The binder covers a surface of a bacterial DsrE family protein where the edge of a β-sheet runs beside a helix. The target's C-terminal strand forms that edge, with hydrophobic side chains on both faces and basic residues around the rim. Every structure and every verdict on binding here comes from computation, not measurement.

Target sequence: MSNDTQQGASGEKKLGILVRKDQYLDQVINLVEAAYKKGLETQLFFTGKSVMLTQDPDFAKLVGKANRISVCDVSFRANELSGEVPGVSFRDFATQARNAEMVGECDRYVVF

Starting design, an 88-residue minibinder: LLEFIERLADKKDVLLVFMKLIEGGIRLFAITQDKNGDLYLKEYLVLDGAEELGEPEKITKLSTDGIPFNDMSNEQRLEFNLNVILAQ

Backbone model:
Amino acid sequence: MSNDTQQGASGEKKLGILVRKDQYLDQVINLVEAAYKKGLETQLFFTGKSVMLTQDPDFAKLVGKANRISVCDVSFRANELSGEVPGVSFRDFATQARNAEMVGECDRYVVF
Amino acid sequence: LLEFIERLADKKDVLLVFMKLIEGGIRLFAITQDKNGDLYLKEYLVLDGAEELGEPEKITKLSTDGIPFNDMSNEQRLEFNLNVILAQ
Repeated sequence: MSNDTQQGASGEKKLGILVRKDQYLDQVINLVEAAYKKGLETQLFFTGKSVMLTQDPDFAKLVGKANRISVCDVSFRANELSGEVPGVSFRDFATQARNAEMVGECDRYVVF
Repeated sequence: LLEFIERLADKKDVLLVFMKLIEGGIRLFAITQDKNGDLYLKEYLVLDGAEELGEPEKITKLSTDGIPFNDMSNEQRLEFNLNVILAQ
């Protein structure tokens, strides 16, 4: 039986994406979608001002395309945000240790 | 580590920063564009314990495939960037 029931599964490379600035959401989405088409796993970490992007309606476009989405908890609170974020579990409201984990886990790590 | 990445990413000529983990440190890359529109990949070696980023260990001129980078659509630019990232 073939495994063609899965979409976007990656078995080779993991791409980490650090997002720091609040002006590149469209570019982040496009990179994640391009990676998805190539079968790459993506892991995202939003920190600094970019946590405001979690409030943009387009943020949800990452759900189901990115393999893991994390948000810097300190930055989230510092920007007076609270509550749930699409595609981000409570464990993925994280610290810079999660960012360091991504650097070690991913084959490439891109910074916005 | 994040400090070096942020400083490099904030330079005027830098379009994109990426990296990969190596034994004993990281290899940090910047895709840059100079004032003439020419693209370069700058590679930096950042060993554990480094206090400064230093000069690029290697600089490689990047070629576009028949379309100048500035004339590319946003989607074409991202595909170009992804291909550079994956080739390293």

In the starting model, the binder's first strand extends the target's sheet, with V17 and M19 making backbone hydrogen bonds to target V111 and Y109. The binder's first helix lies against target V111, R20 and K21, while its second helix covers the stretch from target N30 to L40 and reaches R108. Each round compares a variant with the incumbent, the best design so far.

## Round 1: K20E

K20E, in the binder's first strand, is predicted to be damaging. Binder K20 rests against target R108 despite their like charges, so a glutamate might seem the better partner, yet the variant cannot be placed on the target with confidence. The contacts do not explain why.

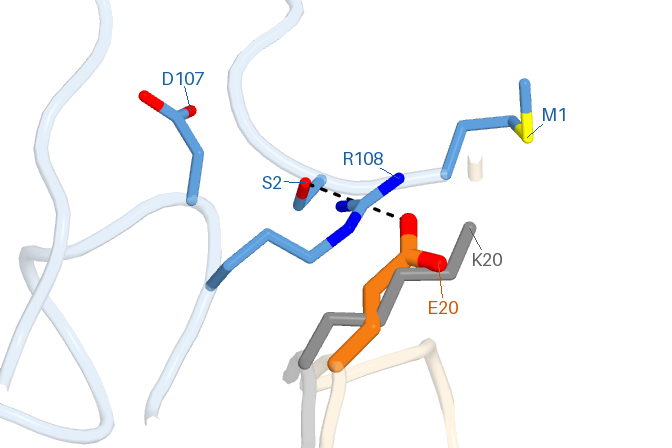
K20E beside target M1, S2, D107 and R108, with the old side chain in gray, the new one in orange and target residues in blue. The close-ups each come from a single predicted structure, whose polar contacts are dashed; the discussion ignores those that don't recur across predictions.

## Round 2: V17F

The edit V17F is predicted to be tolerated, with no clear gain, and is not kept. This strand position retains its backbone hydrogen bond to target V111, and the new ring leans on the same residue, while binder L16 reaches target F112. Added contact need not mean a better interface.

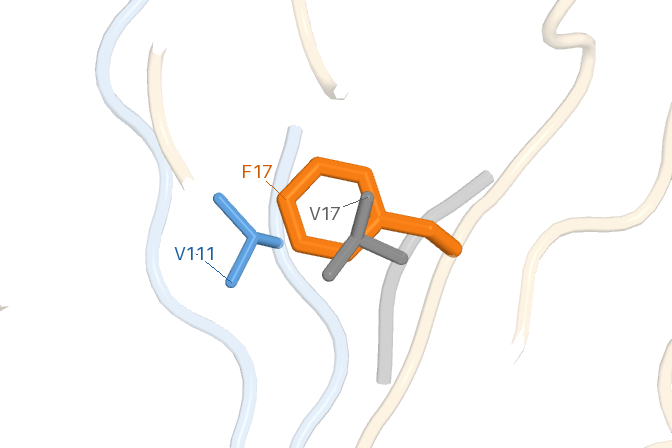
V17F next to target V111.

## Round 3: M19F and Q88F

Together, M19F and Q88F are predicted to stabilize the complex, and the variant becomes the incumbent. Binder M19 lies against target V103 and Y109; F19 meets Y109 and V111 and preserves the backbone hydrogen bond to Y109. At the binder's C terminus, F88 makes the same backbone hydrogen bond to target R108 as Q88. Binder L16 also gains contact with target F112. An aromatic ring plausibly suits the hydrophobic patch around target Y109, but this round cannot divide the credit.

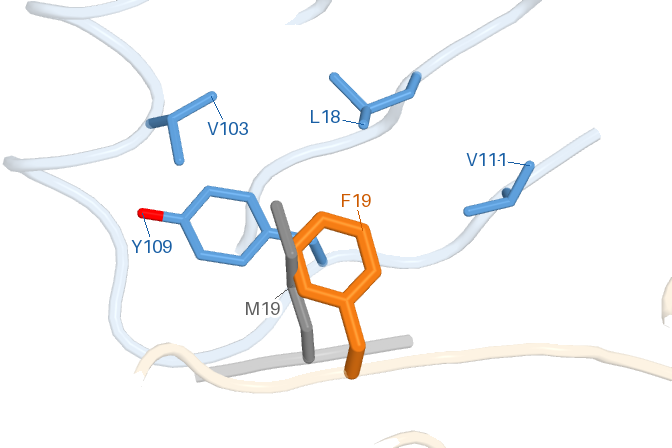
M19F among target L18, V103, Y109 and V111.

## Round 4: I85D

I85D is predicted to be severely damaging. Binder I85, near the end of the second helix, sits against target R108 and V110, and with aspartate there no reliable binding mode emerges. A nearby arginine does not guarantee a useful salt bridge: the isoleucine probably uses the nonpolar stem of R108 and the neighboring valine, a poor setting for a carboxylate.

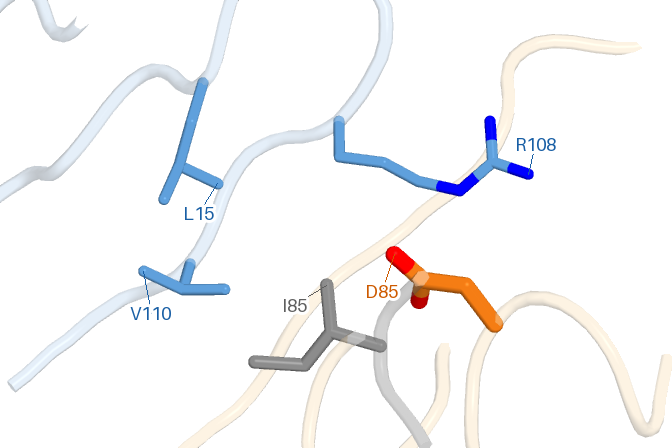
I85D with target L15, R108 and V110.

## Round 5: F19R

With F19R, the prediction is a destabilized complex. The ring that covers target Y109 and V111 is gone, and the binder's position becomes uncertain. Arginine is long enough to reach this patch, but its charged tip is probably costly to withdraw from water.

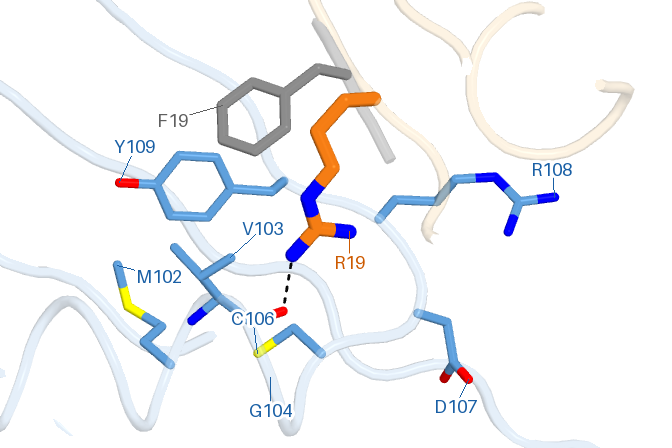
F19R near target V103, G104, D107, R108 and Y109.

## Round 6: I85Y

The edit I85Y is predicted to destabilize the complex greatly. The isoleucine's fit against target R108 and V110 gives way to a model too uncertain to interpret. Tyrosine offers ample nonpolar surface, so its bulk, flat shape or hydroxyl group is the likely difficulty.

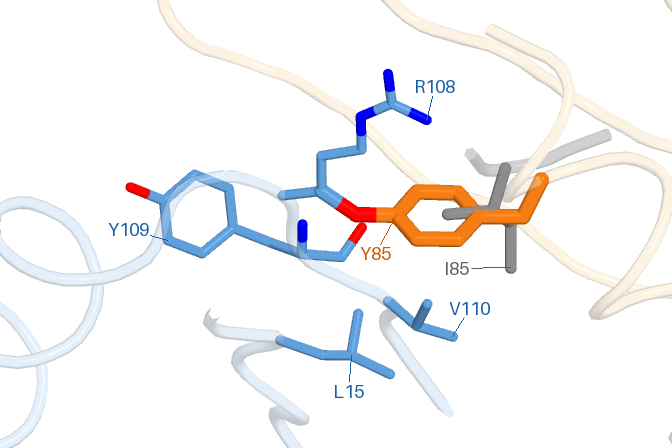
I85Y beside target L15, R108, Y109 and V110.

## Round 7: L16W

L16W, in the first strand, is predicted to be damaging. Binder L16 nestles against target V110 and F112, whereas the tryptophan variant finds no well-defined placement. The indole may be too large for the space beside the paired strands.

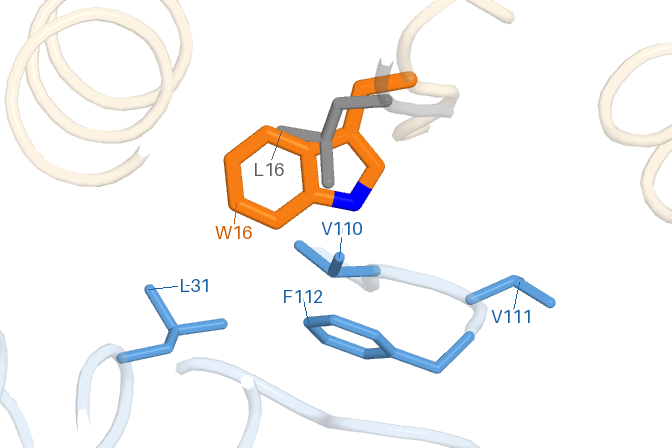
L16W with target L31, V110, V111 and F112.

## Round 8: L21D

Strong destabilization is predicted for L21D. Binder L21, further along the first strand, touches V103 in a target helix; the aspartate variant yields no trustworthy contacts. The cost could come from losing the leucine or from bringing a negative charge up to a nonpolar surface.

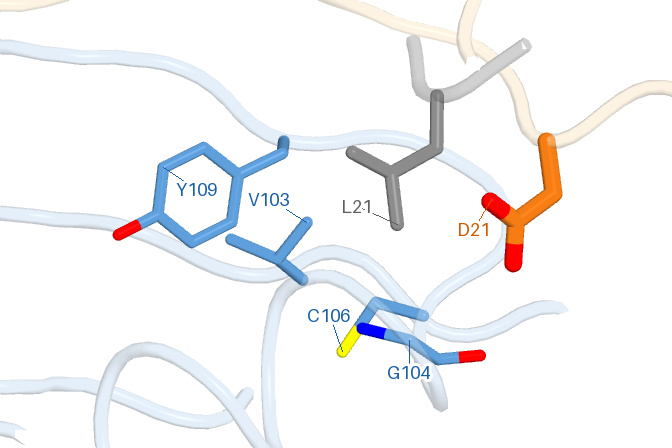
L21D near target V103, G104, C106 and Y109.

## Round 9: K20W and I85Y

The pair K20W and I85Y is predicted to be damaging. Both original side chains lean on target R108, with I85 also meeting V110, and the variant has no dependable docking arrangement. The penalty is smaller than for I85Y alone, so tryptophan at binder position 20 may compensate in part, though no contact shows how.

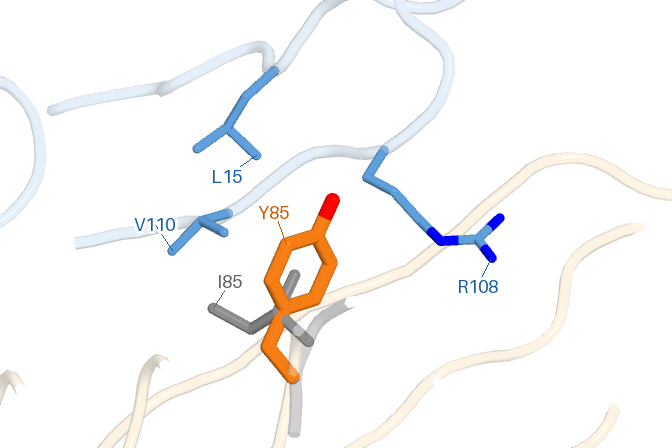
The I85Y edit of this pair, with target L15, R108 and V110.

## Round 10: F19E

F19E is predicted to destabilize the complex. Without the phenyl ring over target Y109 and V111, the model no longer settles on a bound arrangement. Both a positive and a negative side chain now fare worse than phenylalanine, which suggests that this position needs nonpolar character.

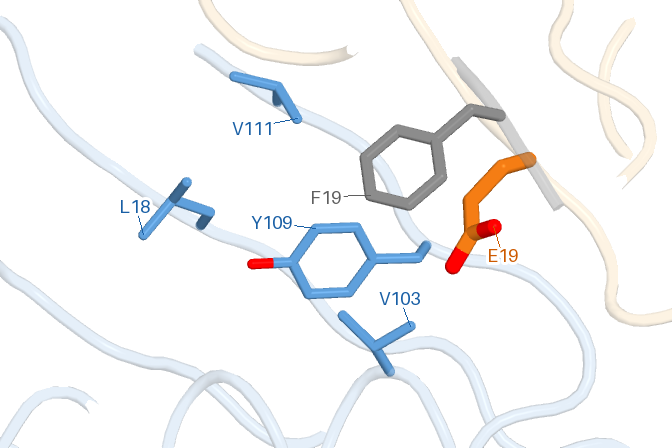
F19E among target L18, V103, Y109 and V111.

## Round 11: E6Q and L86K

In combination, E6Q and L86K are predicted to be highly damaging. In the incumbent, E6 of the first helix forms a salt bridge with target R20, and L86 of the second helix contacts target L40. The edits remove the charge needed for the first interaction and introduce one at the second. The resulting geometry is unreliable, and either edit could be responsible.

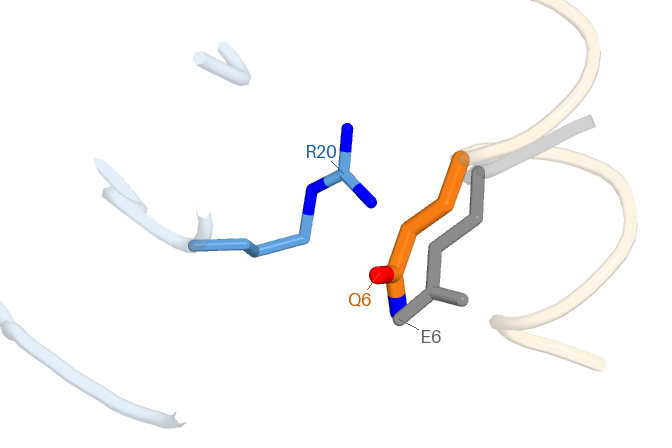
E6Q beside target R20, with the variant superimposed on the earlier design's pose.

## Round 12: L16G

The edit L16G is predicted to destabilize the complex sharply. Glycine has no side chain to replace the leucine against target V110 and F112, and no convincing complex forms in the model. Its flexibility may also loosen the pairing strand. Taken with L16W, this points to a preference for a medium-sized hydrophobic residue.

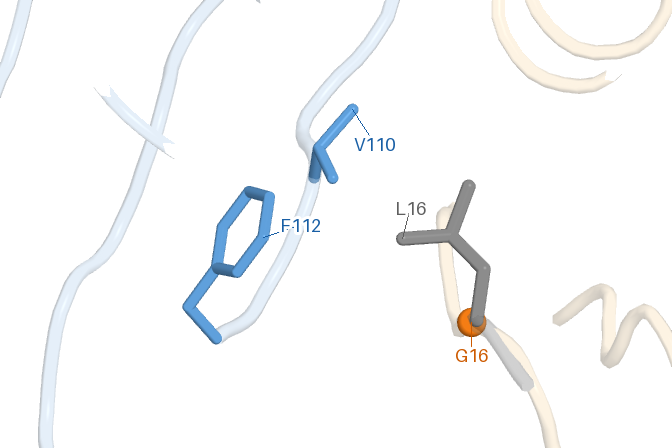
L16G opposite target V110 and F112.

## Round 13: I85Q

I85Q is predicted to be very damaging. Glutamine is uncharged and flexible, yet exchanging it for the isoleucine against target R108 and V110 leaves the binding mode unresolved. Acidic, aromatic and neutral polar replacements all carry large penalties, so the site appears to need a compact aliphatic group.

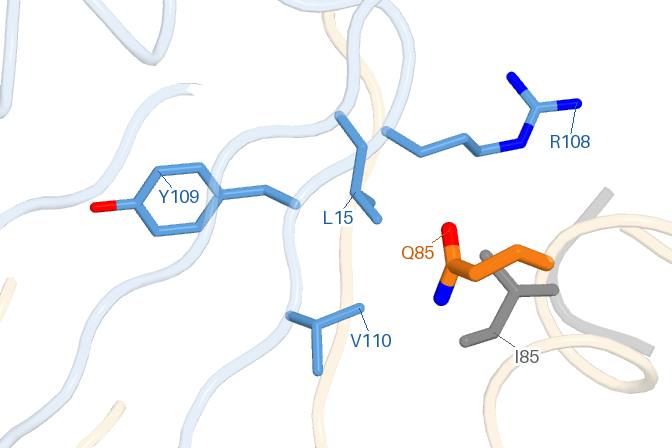
I85Q with target L15, R108, Y109 and V110.

## Round 14: E6R and L21V

E6R with L21V is predicted to be tolerated, and the incumbent stays. Binder R6 still lies against target R20, although like charges replace the salt bridge. The shorter V21 has no lasting contact with the target, and binder L16 loses target F112. Unless the edits offset each other, neither the salt bridge nor the contact between binder L21 and target V103 is essential. By inference, L86K is the likelier cause of the loss in round 11, and the aspartate itself of that in round 8.

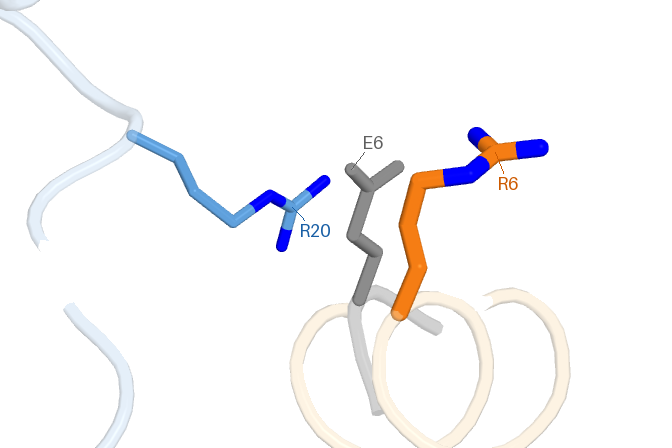
E6R next to target R20.

## Round 15: F18Q

A large destabilization is predicted for F18Q. Binder F18 lies between the hydrogen-bonded positions of the first strand and covers target V110; with glutamine, the binder cannot be located reliably. Because binder L16 and I85 also meet V110, the polar amide probably disrupts a hydrophobic cluster joining the binder's strand and helix to the target.

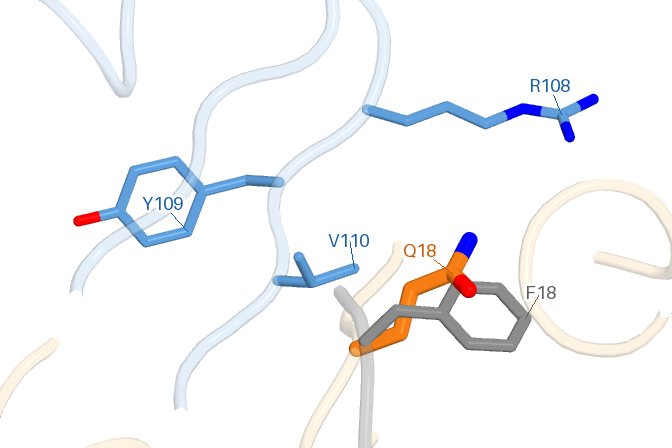
F18Q alongside target R108, Y109 and V110.

## Round 16: I5A

I5A, in the first helix, is predicted to be strongly advantageous and is carried forward. Binder I5 presses on target V111, which alanine only grazes. Elsewhere, binder L2 gains contact with target L18, binder F18 with target R108, and binder L78 with target Q27, while binder L16 and L21 lose target F112 and V103, respectively. The smaller side chain may let the binder settle more comfortably against the sheet.

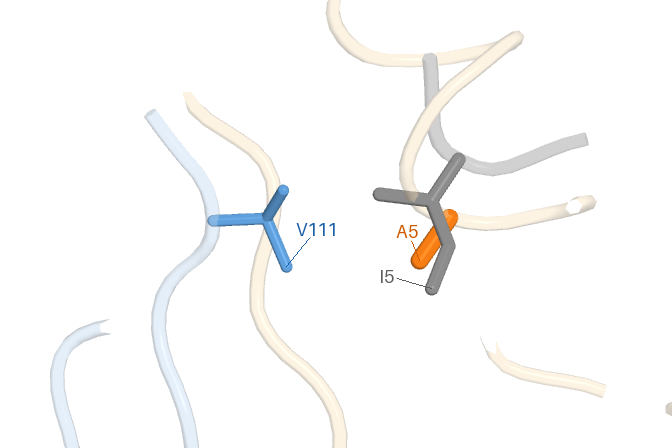
I5A beside target V111.

## Round 17: F88Q

F88Q, which restores the starting terminal residue, is predicted to be neutral, so the incumbent keeps F88. The backbone hydrogen bond to target R108 fades to a glancing contact, and binder F18 also loses its contact with R108. This indifference suggests that M19F supplies the gain of round 3, although the comparison is now made with A5 present.

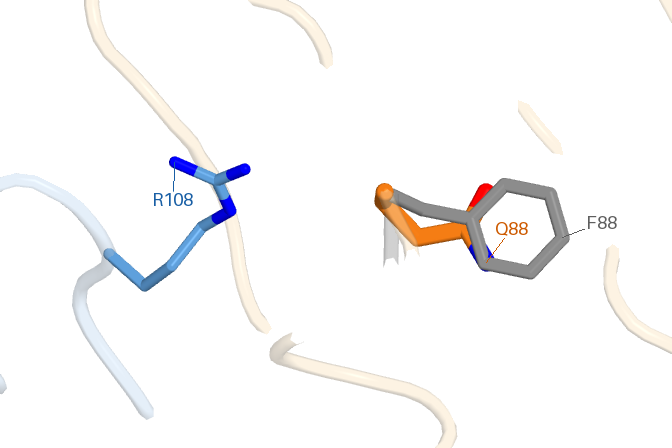
F88Q near target R108.

## Round 18: L78A

The edit L78A is predicted to stabilize the complex substantially, giving a new incumbent. In the second helix, binder L78 meets target Q27 and N30, whereas alanine touches only N30. Binder L16 and L21 regain target F112 and V103, while target R108 loses its contact with binder F18 and its hydrogen bond with binder F88. A bulky hydrophobic group is a poor match for polar amides, and alanine, which favors helices, may allow an easier approach.

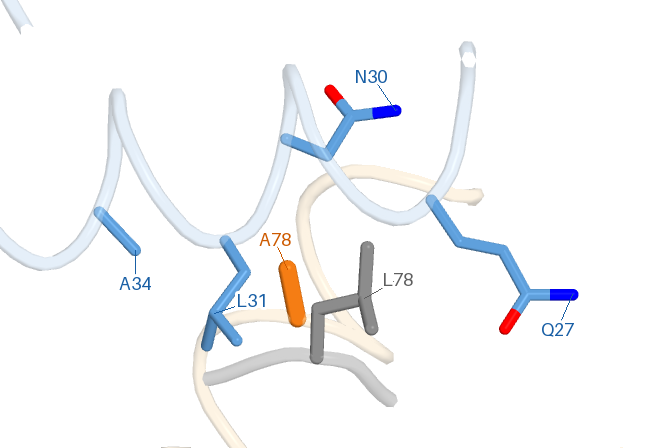
L78A facing target Q27, N30, L31 and A34.

## Round 19: E75S and L82W

E75S and L82W together are predicted to be severely damaging and are not kept. Binder position 75 only brushes target N30, before and after. Binder L82 sits among target L31, A34, A35, K38 and L40; W82 keeps these neighbors, reaches target L15 and forms a hydrogen bond to the backbone of L31. Binder E79 also gains a salt bridge with target K38. These added contacts do not explain the loss. Crowding by tryptophan is plausible, but an effect of E75S cannot be excluded.

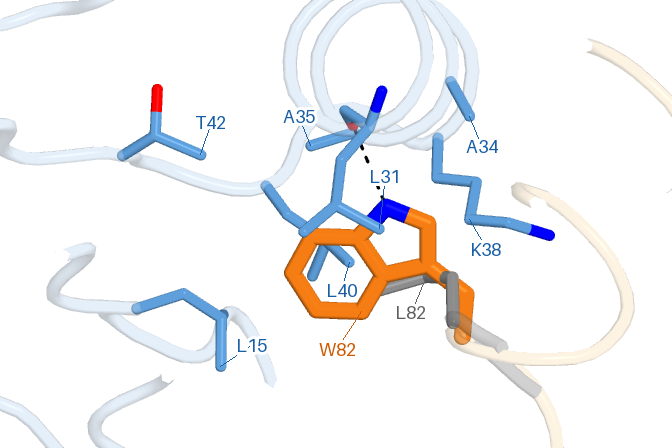
L82W among target L15, L31, A34, A35, K38, L40 and T42.

## The resulting design

The best design overall is that of round 18, which carries I5A, M19F, L78A and Q88F. Its interface is modelled with confidence, and its complex is predicted to be far more stable than that of the start.

Final sequence: LLEFAERLADKKDVLLVFFKLIEGGIRLFAITQDKNGDLYLKEYLVLDGAEELGEPEKITKLSTDGIPFNDMSNEQRAEFNLNVILAF

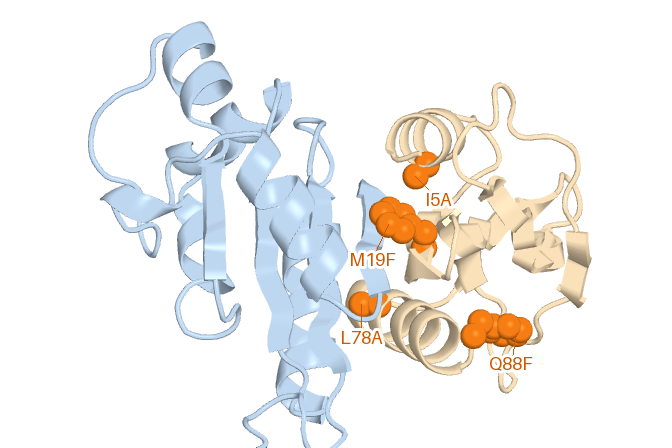
The whole final complex, with the target in pale blue, the binder in pale orange and side chains that differ from the start as orange spheres.

## What the target asks of a binder

The predictions favor a strand that pairs with target Y109 and V111 through the backbone of binder positions 19 and 17, surrounded by well-fitted nonpolar side chains. On one face, a leucine at binder position 16, a phenylalanine at 18 and an isoleucine at 85 gather around target V110. On the other, phenylalanine at 19 covers target V103, Y109 and V111. Leucines at binder positions 82 and 86 cover the region around target L40 and seem worth keeping, though that evidence comes from paired edits.

At binder positions 5 and 78, the predictions strongly favor alanine over the larger starting residues. There is more latitude in the side chains at 6, 17 and 88, and valine appears acceptable at 21. The changes to avoid are charge at 19, acidic residues at 20 and 21, polar groups at 18 and 85, glycine at 16, and oversized rings at 16, 85 and probably 82. On this surface, a side chain's fit in size and polarity is a better guide to predicted binding than the extent of its contacts.